Student: The target is a lipocalin-like domain-containing protein from Flavobacteriaceae.

Target sequence: MKKLFLTSICILSLAACGSLDTKSQSGLKGDWIITKVSYPGSEYIKVTSFDMADSKCLEGSSWKFIPNNNKGTLSIAKTGCPSFSSPIVWTVTKEGNFTLKITEGEKAKRVTHGYFLKMRNQSESSFQLIDNVEVGGKNVEVVYQFQKI

Starting binder: EIFRFKNSAKLREAVALFDIDLAELLKEDPSLILTVKLTSENGKYKIAFYVNGKFYSDFTISSKEQYEEVLKKVKSAQ

Computed backbone of the complex, before any changes:
């Protein structure tokens, strides 16, 4: 079993190099809202999301995904938070990884920084994006709950 | 860790998992050389892409598990 497992890992690693998950990406088509940002087991931690805003400012944010060209938009308009709107570029892999670039649209600068997140629990009308941050030596899971509009 | 790649179809597929714009650039110019830098510092995991020695983009990887998965993929693409 260990010998076969090691052989299988090598073969699977080569096979696993290669795939965007077009079915999962098509399932994100449309308009979505983040209904909740949570920190399971660590709810007193302050976290900045995507180098742009306090993570709680993303609650109520509107997201649009266009799987045909891996583009979309996000918009933050929560009272008490900075207003922000941007195009995005995104992908989903068959391993359930989600990539995100926030490109600031109307500005001439090319965006050079992105985020490699985990996607969980995808359905017709909901999914979660998961980030992990380290705060004071402790791993904090940040859960973004998306709901289709 | 630092990895240098010739511009191949396999490399472009792996890059598209992170930066679809970079994958398209590599497809347009087969002569480009990609360098990939993977770092794990202070609980932060990153993958960075350099084209002909110039920084192009980087991605913060959310977990150690994902970072280890990515490291395996990058090694297998050599």
């Amino acid at each position: 079993m260990k010998k076969l497992f090691l052989t299988s890992i090598c073969i699977l690693s080569l096979a696993a190099c290669g795939s965007l998950d077009t079915k999962s990406q098509s399932g994100l088509k449309g308009d979505w809202i983040i209904t909740k940002v949570s920190y399971p087991g660590s709810e007193y931690i302050k976290v900045t999301s995507f180098d742009m805003a306090d993570s709680k400012c993303l609650e109520g944010s509107s997201w649009k995904f266009i799987p045909n060209n891996n583009k979309g938009t996000l918009s933050i308009a929560k009272t008490g938070c900075p207003s922000f709107s941007s195009p995005i570029v995104w992908t989903v892999t068959k391993e359930g990884n989600f990539t995100l670039k926030i490109t600031e649209g109307e500005k001439a600068k090319r965006v050079t920084h992105g985020y490699f997140l985990k996607m969980r629990n995808q359905s017709e009308s909901s999914f979660q994006l998961i980030d992990n941050v380290e705060v004071g030596g402790k791993n904090v899971e940040v859960v973004y709950q998306f709901q289709k509009i | 860790e630092i990895f240098r790649f010739k511009n191949s179809a396999k490399l472009r597929e792996a890059v598209a998992l992170f930066d679809i714009d970079l994958a398209e650039l590599l497809k347009e110019d087969p002569s480009l050389i990609l360098t990939v830098k993977l770092t794990s510092e202070n609980g932060k995991y990153k993958i960075a892409f350099y084209v002909n020695g110039k920084f192009y983009s980087d991605f913060t990887i959310s977990s150690k598990e994902q970072y280890e998965e990515v490291l395996k993929k990058v090694k297998s693409a050599q």

Every structure and binding effect here is a model's prediction, with nothing measured in an assay.

Which better describes the binder's Val70Met variant: stronger than the starting design, or weaker?

Tutor: Weaker, by prediction, so Val70 stays. Both side chains reach from the binder's third helix to target Phe116. With methionine, however, binder Phe59 loses target Tyr115, and binder Ser62 loses its backbone hydrogen bonding to Phe116 and its contact with Leu117. The longer side chain may crowd this junction.

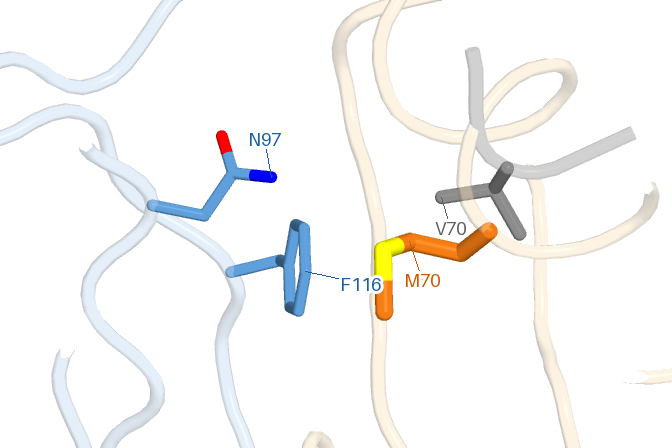
Val70Met near target Asn97 and Phe116, with the old side chain gray, the new one orange and target residues blue. Each close-up shows one of several predicted models, with close polar atoms joined by dashes; the text counts only contacts that most of the models share.

Student: Does Ser76Thr weaken the interaction?

Tutor: No, the predicted interaction is essentially unaffected. Neither residue makes lasting contact with the target from this spot late in the third helix. Ser76 stays.

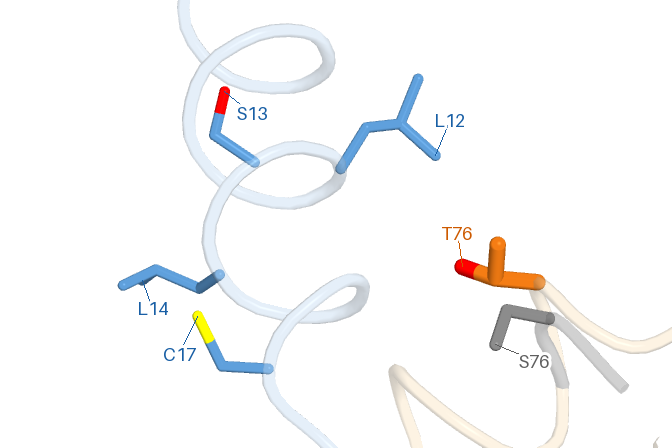
Ser76Thr with target Leu12, Ser13, Leu14 and Cys17.

Student: Do Lys44Arg and Thr60Tyr together favor binding or disfavor it?

Tutor: They favor it in the model, and both carry forward. Position 60 lies on the binder's fourth strand, whose backbone pairs with target Gly114 and Phe116. Tyrosine keeps that pairing and trades threonine's hydrogen bond to target His113 for ring contact with His113 and Tyr115, while binder Ser57 lets go of target Thr112. Position 44, on the third strand, has no lasting contact either way. The broad aromatic surface is the likelier cause, though the edits aren't separated.

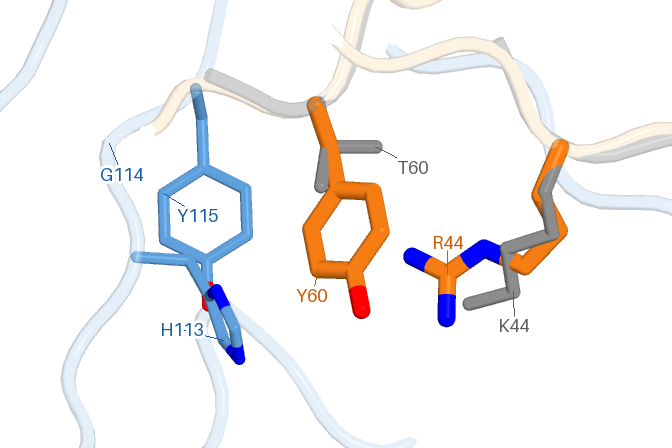
Thr60Tyr and Lys44Arg with target His113, Gly114 and Tyr115.

Student: How does binding shift, if at all, with Gln66Asn and Glu69Lys?

Tutor: It is predicted to shift downward, so neither is kept. From the third helix, Gln66 hydrogen-bonds to target Asn97 and the Leu117 backbone and rests against Phe116. Asparagine, a carbon shorter, loses all of this, which suggests that reach matters. Glu69 only grazed target Asn97, and lysine finds no partner. Binder Ser62 gains contact with target Asn132, apparently too little to compensate.

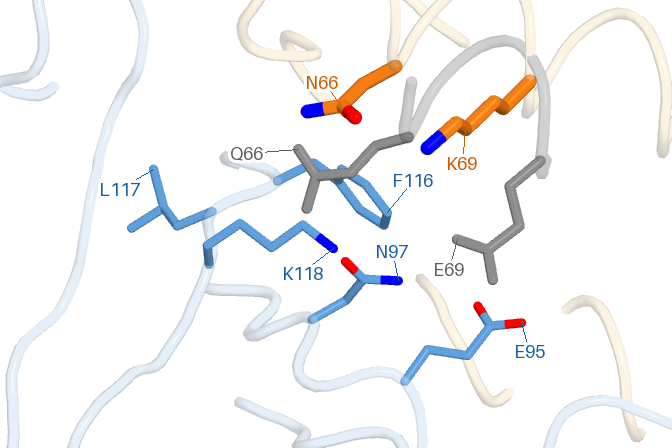
Gln66Asn and Glu69Lys with target Glu95, Asn97, Phe116, Leu117 and Lys118.

Student: Does Leu17Gly leave affinity intact?

Tutor: Predicted affinity actually increases, and this becomes the best design so far. Leu17, in the first helix, touched target Gly18, Ser19, Leu20 and Thr93, and its backbone hydrogen-bonded to Thr91 and Thr99. Glycine has only backbone bonding to target Gly18, and binder Asp21 loses a salt bridge to target Lys71. Leucine may have fitted awkwardly, but the contacts don't explain the gain.

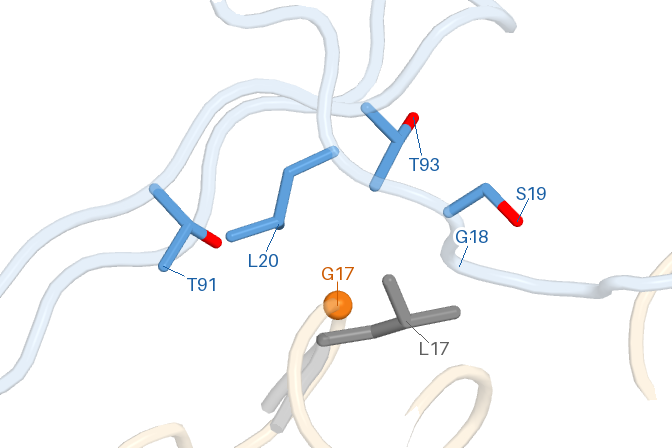
Leu17Gly with target Gly18, Ser19, Leu20, Thr91 and Thr93.

Student: Is the variant with Gly17Val, Phe55Tyr and Ser62Ala stronger than the best design so far, or weaker?

Tutor: It is computed to be stronger, and all three carry forward. Val17 regains target Leu20 and Thr93 and the backbone bonds to Thr91 and Thr99, with less bulk than leucine. Tyr55, on the fourth strand, meets target Val111, where phenylalanine had no lasting partner. In the loop after that strand, Ala62 gives up serine's side-chain bonds to target Asp131 and Asn132, but nestles against Leu117 and Asp131, with backbone bonds to Phe116 and Asn132.

Elsewhere, binder Phe59 exchanges target Tyr115 for Thr99, and binder Ile20 loses target Thr91. No single edit can take the credit.

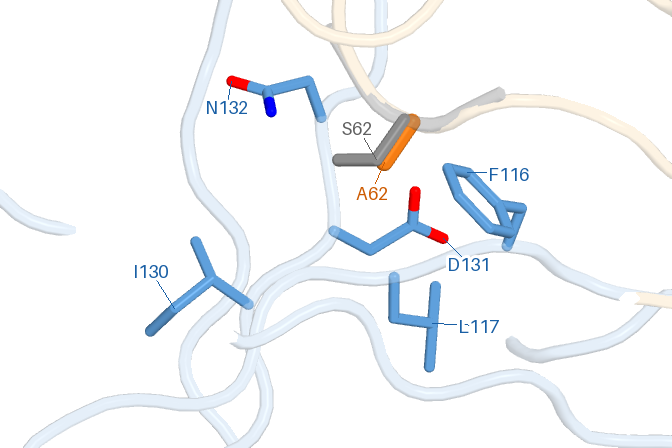
Ser62Ala with target Phe116, Leu117, Ile130, Asp131 and Asn132.

Student: Do Val17Lys, Tyr60Thr and Lys73Arg weaken the interaction?

Tutor: Yes, the model has it weakening sharply, and all are dropped. Lys17 forms a salt bridge to target Glu95 but forfeits Leu20 and the backbone bonds to Thr91 and Thr99. Thr60 hydrogen-bonds to target His113 but loses the ring contacts. Arg73, in the third helix, keeps lysine's bridge to Glu95 but leaves target Ala16. Binder Val70 also loses target Phe116. The added charge pair and new contacts elsewhere seem a poor exchange for so much snug packing.

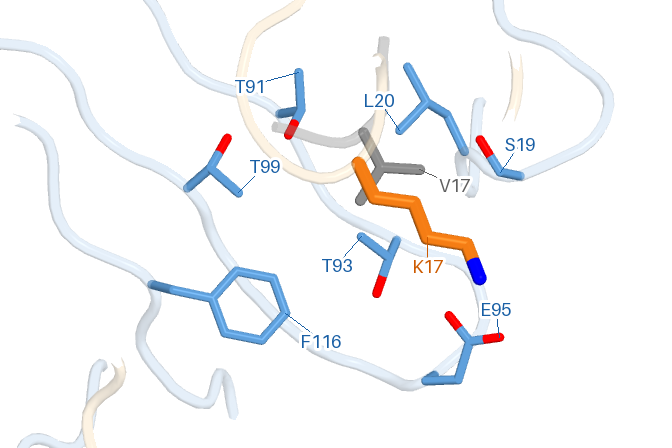
Val17Lys with target Ser19, Leu20, Thr91, Thr93, Glu95, Thr99 and Phe116.

Student: Do Tyr55Phe and Tyr60Thr favor binding or disfavor it?

Tutor: They are predicted to disfavor it, so both tyrosines stay. Phe55 lies against target Thr112 instead of Val111, and Thr60 again replaces the ring contacts at target His113 and Tyr115 with hydrogen bonding to His113. Binder Ser57 and Asp58 pick up Thr112, yet this apparently cannot make up for the tyrosines.

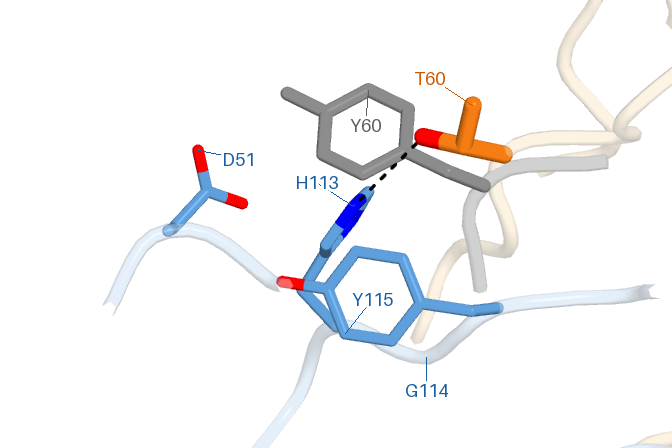
Tyr60Thr with target Asp51, His113, Gly114 and Tyr115.

Student: How does binding shift, if at all, with Phe59Tyr and Gln66Met?

Tutor: It doesn't shift appreciably in the model, and neither is adopted. Either ring at 59 covers target Thr99, Lys101 and Gly114. Met66 lacks glutamine's hydrogen bonds but lies along target Asn97, Phe116, Leu117 and Lys118. Binder Val17 gains target Phe116, while binder Asp19 loses its bridge to Lys101. Recalling asparagine, length may matter more than polarity at 66.

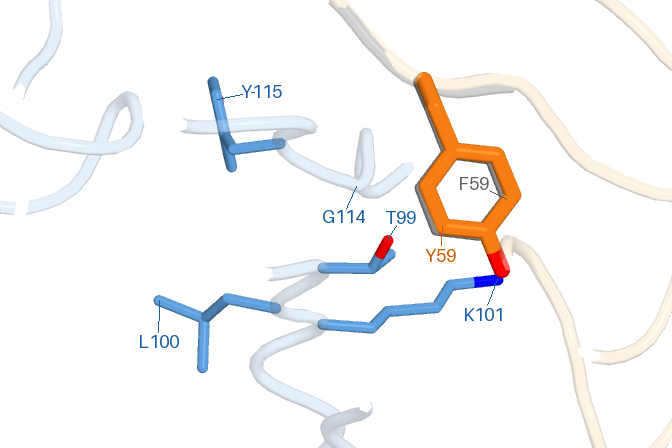
Phe59Tyr with target Thr99, Leu100, Lys101, Gly114 and Tyr115.

Student: Do Glu13Arg, Ala14Ile and Ala16Gly leave affinity intact?

Tutor: Yes, predicted affinity is about the same, so they aren't kept. In the binder's first helix, position 13 loses a faint touch on target Gly18, position 14 loses target Cys17, and position 16 still skims Leu20 and Thr91. Binder Val17 gains target Phe116. These edge contacts seem to contribute little.

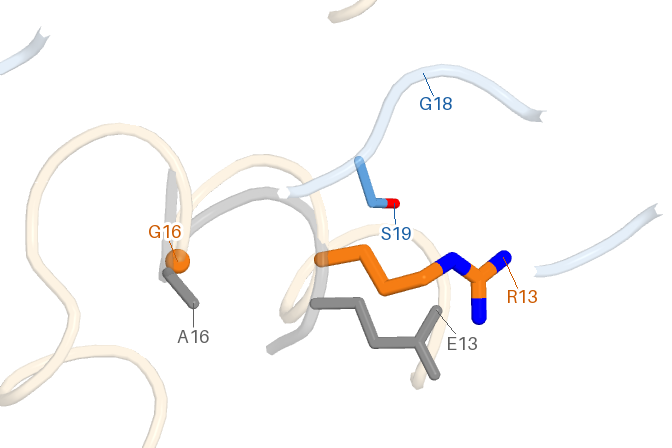
Glu13Arg and Ala16Gly with target Gly18 and Ser19.

Student: Is the variant with Glu69His and Lys73Ile stronger than the best design so far, or weaker?

Tutor: Weaker, according to the prediction, and it is set aside. Isoleucine loses both Lys73's salt bridge to target Glu95 and its contact with target Ala16. His69 only brushes Glu95, where glutamate had no lasting contact. Losing the long, positive side chain is the likelier cause.

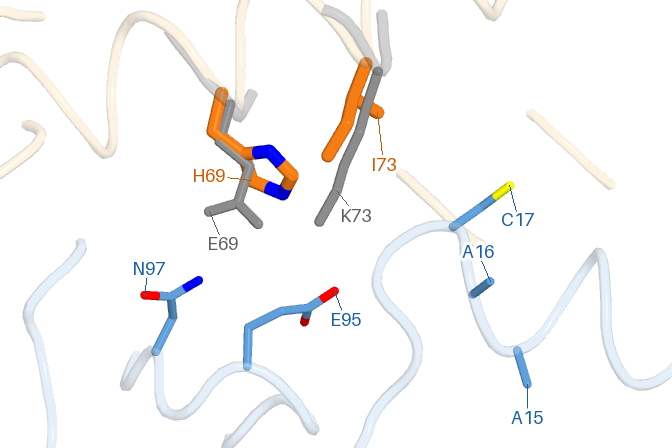
Lys73Ile and Glu69His with target Ala15, Ala16, Cys17, Glu95 and Asn97.

Student: Does Glu69Met weaken the interaction?

Tutor: No, the modelled interaction is essentially unchanged, and Glu69 stays. Neither residue engages the target. That tolerance hints that the earlier losses involving position 69 came from the accompanying edits at 66 and 73.

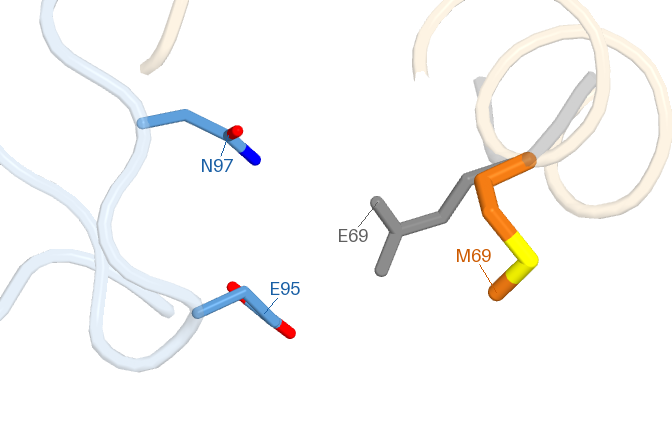
Glu69Met with target Glu95 and Asn97.

Student: Does the binder's Ala16Thr favor binding or disfavor it?

Tutor: Neither, it seems from the prediction, so alanine stays. Threonine makes firmer contact with target Leu20, and binder Lys73 gains a hydrogen bond to the target's Cys17 backbone. Extra contacts at the rim need not bring a benefit.

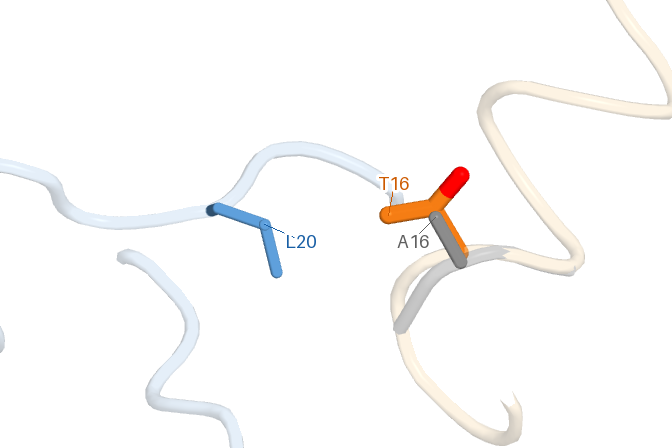
Ala16Thr beside target Leu20.

Student: How does binding shift, if at all, with Ala14Gln, Tyr60Thr and Lys73Phe?

Tutor: The computed shift is downward, and none is retained. Gln14 loses target Cys17 and just grazes Gly18. Phe73 settles against those same target residues but cannot form a salt bridge to Glu95, and Thr60 again lacks the ring contacts with His113 and Tyr115. New contacts with target Ser19 and Thr112 don't rescue it. Either 60 or 73 could plausibly account for the loss.

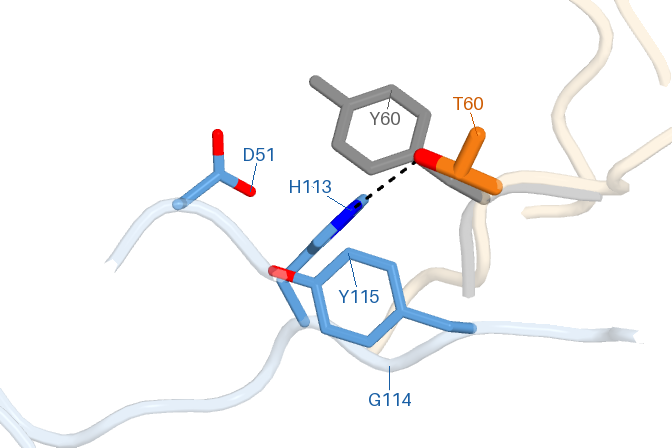
Tyr60Thr with target Asp51, His113, Gly114 and Tyr115.

Student: Do Val17Ile, Tyr60Asn and Ala62Ser leave affinity intact?

Tutor: No, predicted affinity drops, so they are discarded. Ile17 keeps valine's contacts except target Gly18. Ser62 recovers its side-chain bonds to target Asp131 and Asn132, and the fourth strand gains contacts with Thr112. Asn60 touches and hydrogen-bonds to target His113 but misses Tyr115. Every variant that removes Tyr60 fares worse, which implicates its ring, although other edits always come along.

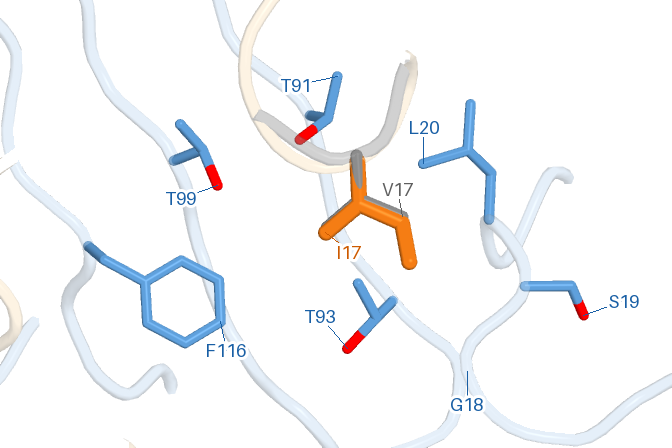
Val17Ile with target Gly18, Ser19, Leu20, Thr91, Thr93, Thr99 and Phe116.

Student: Is the Asn42His variant stronger than the best design so far, or weaker?

Tutor: Neither; it is expected to bind equivalently, and Asn42 stays. Both residues sit in a binder loop and make only glancing contact with target Glu134.

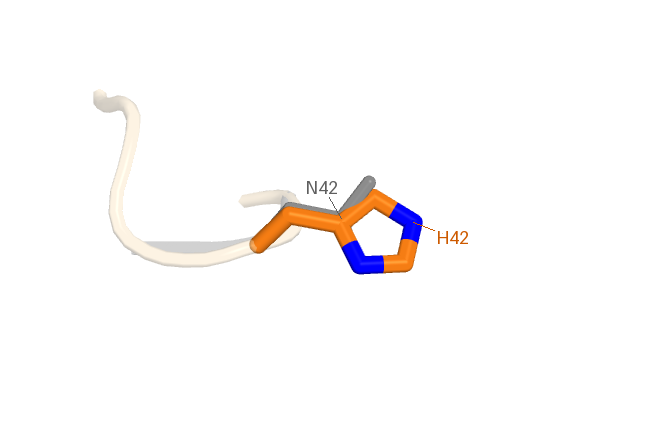
Asn42His, with no target residue close enough to be drawn.

Student: Does Ile61Ser weaken the interaction?

Tutor: Yes, the predicted interaction weakens greatly, so Ile61 stays. Isoleucine presses against target Phe116 from the fourth strand, whereas small, polar serine hardly reaches it. The binder moves on the target: its Phe18 loses Phe116, its Ala62 loses backbone pairing with that residue, and its Asp58 loses packing against His113. New contacts, including a salt bridge from binder Arg44 to target Asp51, don't compensate. Ile61 appears to hold together the hydrophobic cluster around Phe116.

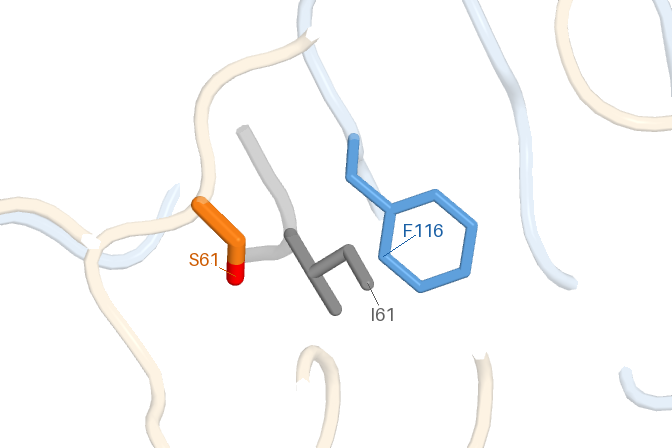
Ile61Ser beside target Phe116.

Student: Which design is best overall?

Tutor: The one carrying Leu17Val, Lys44Arg, Phe55Tyr, Thr60Tyr and Ser62Ala. It is predicted to bind far better than the start, with a confidently modelled interface.

Final binder: EIFRFKNSAKLREAVAVFDIDLAELLKEDPSLILTVKLTSENGRYKIAFYVNGKYYSDFYIASKEQYEEVLKKVKSAQ

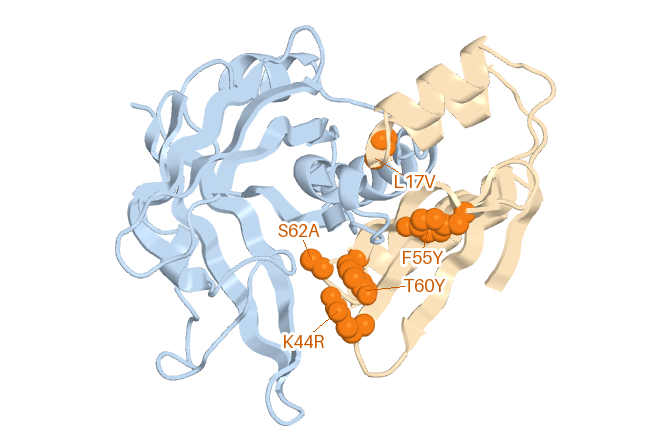
The final complex, with the target pale blue, the binder pale orange and side chains that differ from the start as orange spheres.

Student: What does this target want from a binder?

Tutor: The predictions favor a strand that pairs with the target's backbone at Gly114 and Phe116, and a hydrophobic cluster around Phe116 formed by binder Phe18, Ile61 and Val70. Along that strand, they favor a ring at 59 and tyrosine at 60, spanning target His113 and Tyr115. Binder position 66 suits a long side chain, and 73 a lysine reaching target Glu95. Compact valine at 17, tyrosine at 55 and alanine at 62 are favored as a set, while 13, 14, 16, 42, 69 and 76 look tolerant.

The predictions argue most directly against serine at 61 and methionine at 70. From combined edits, they also caution against small polar residues at 60, a shorter side chain at 66, lysine at 17 and uncharged residues at 73.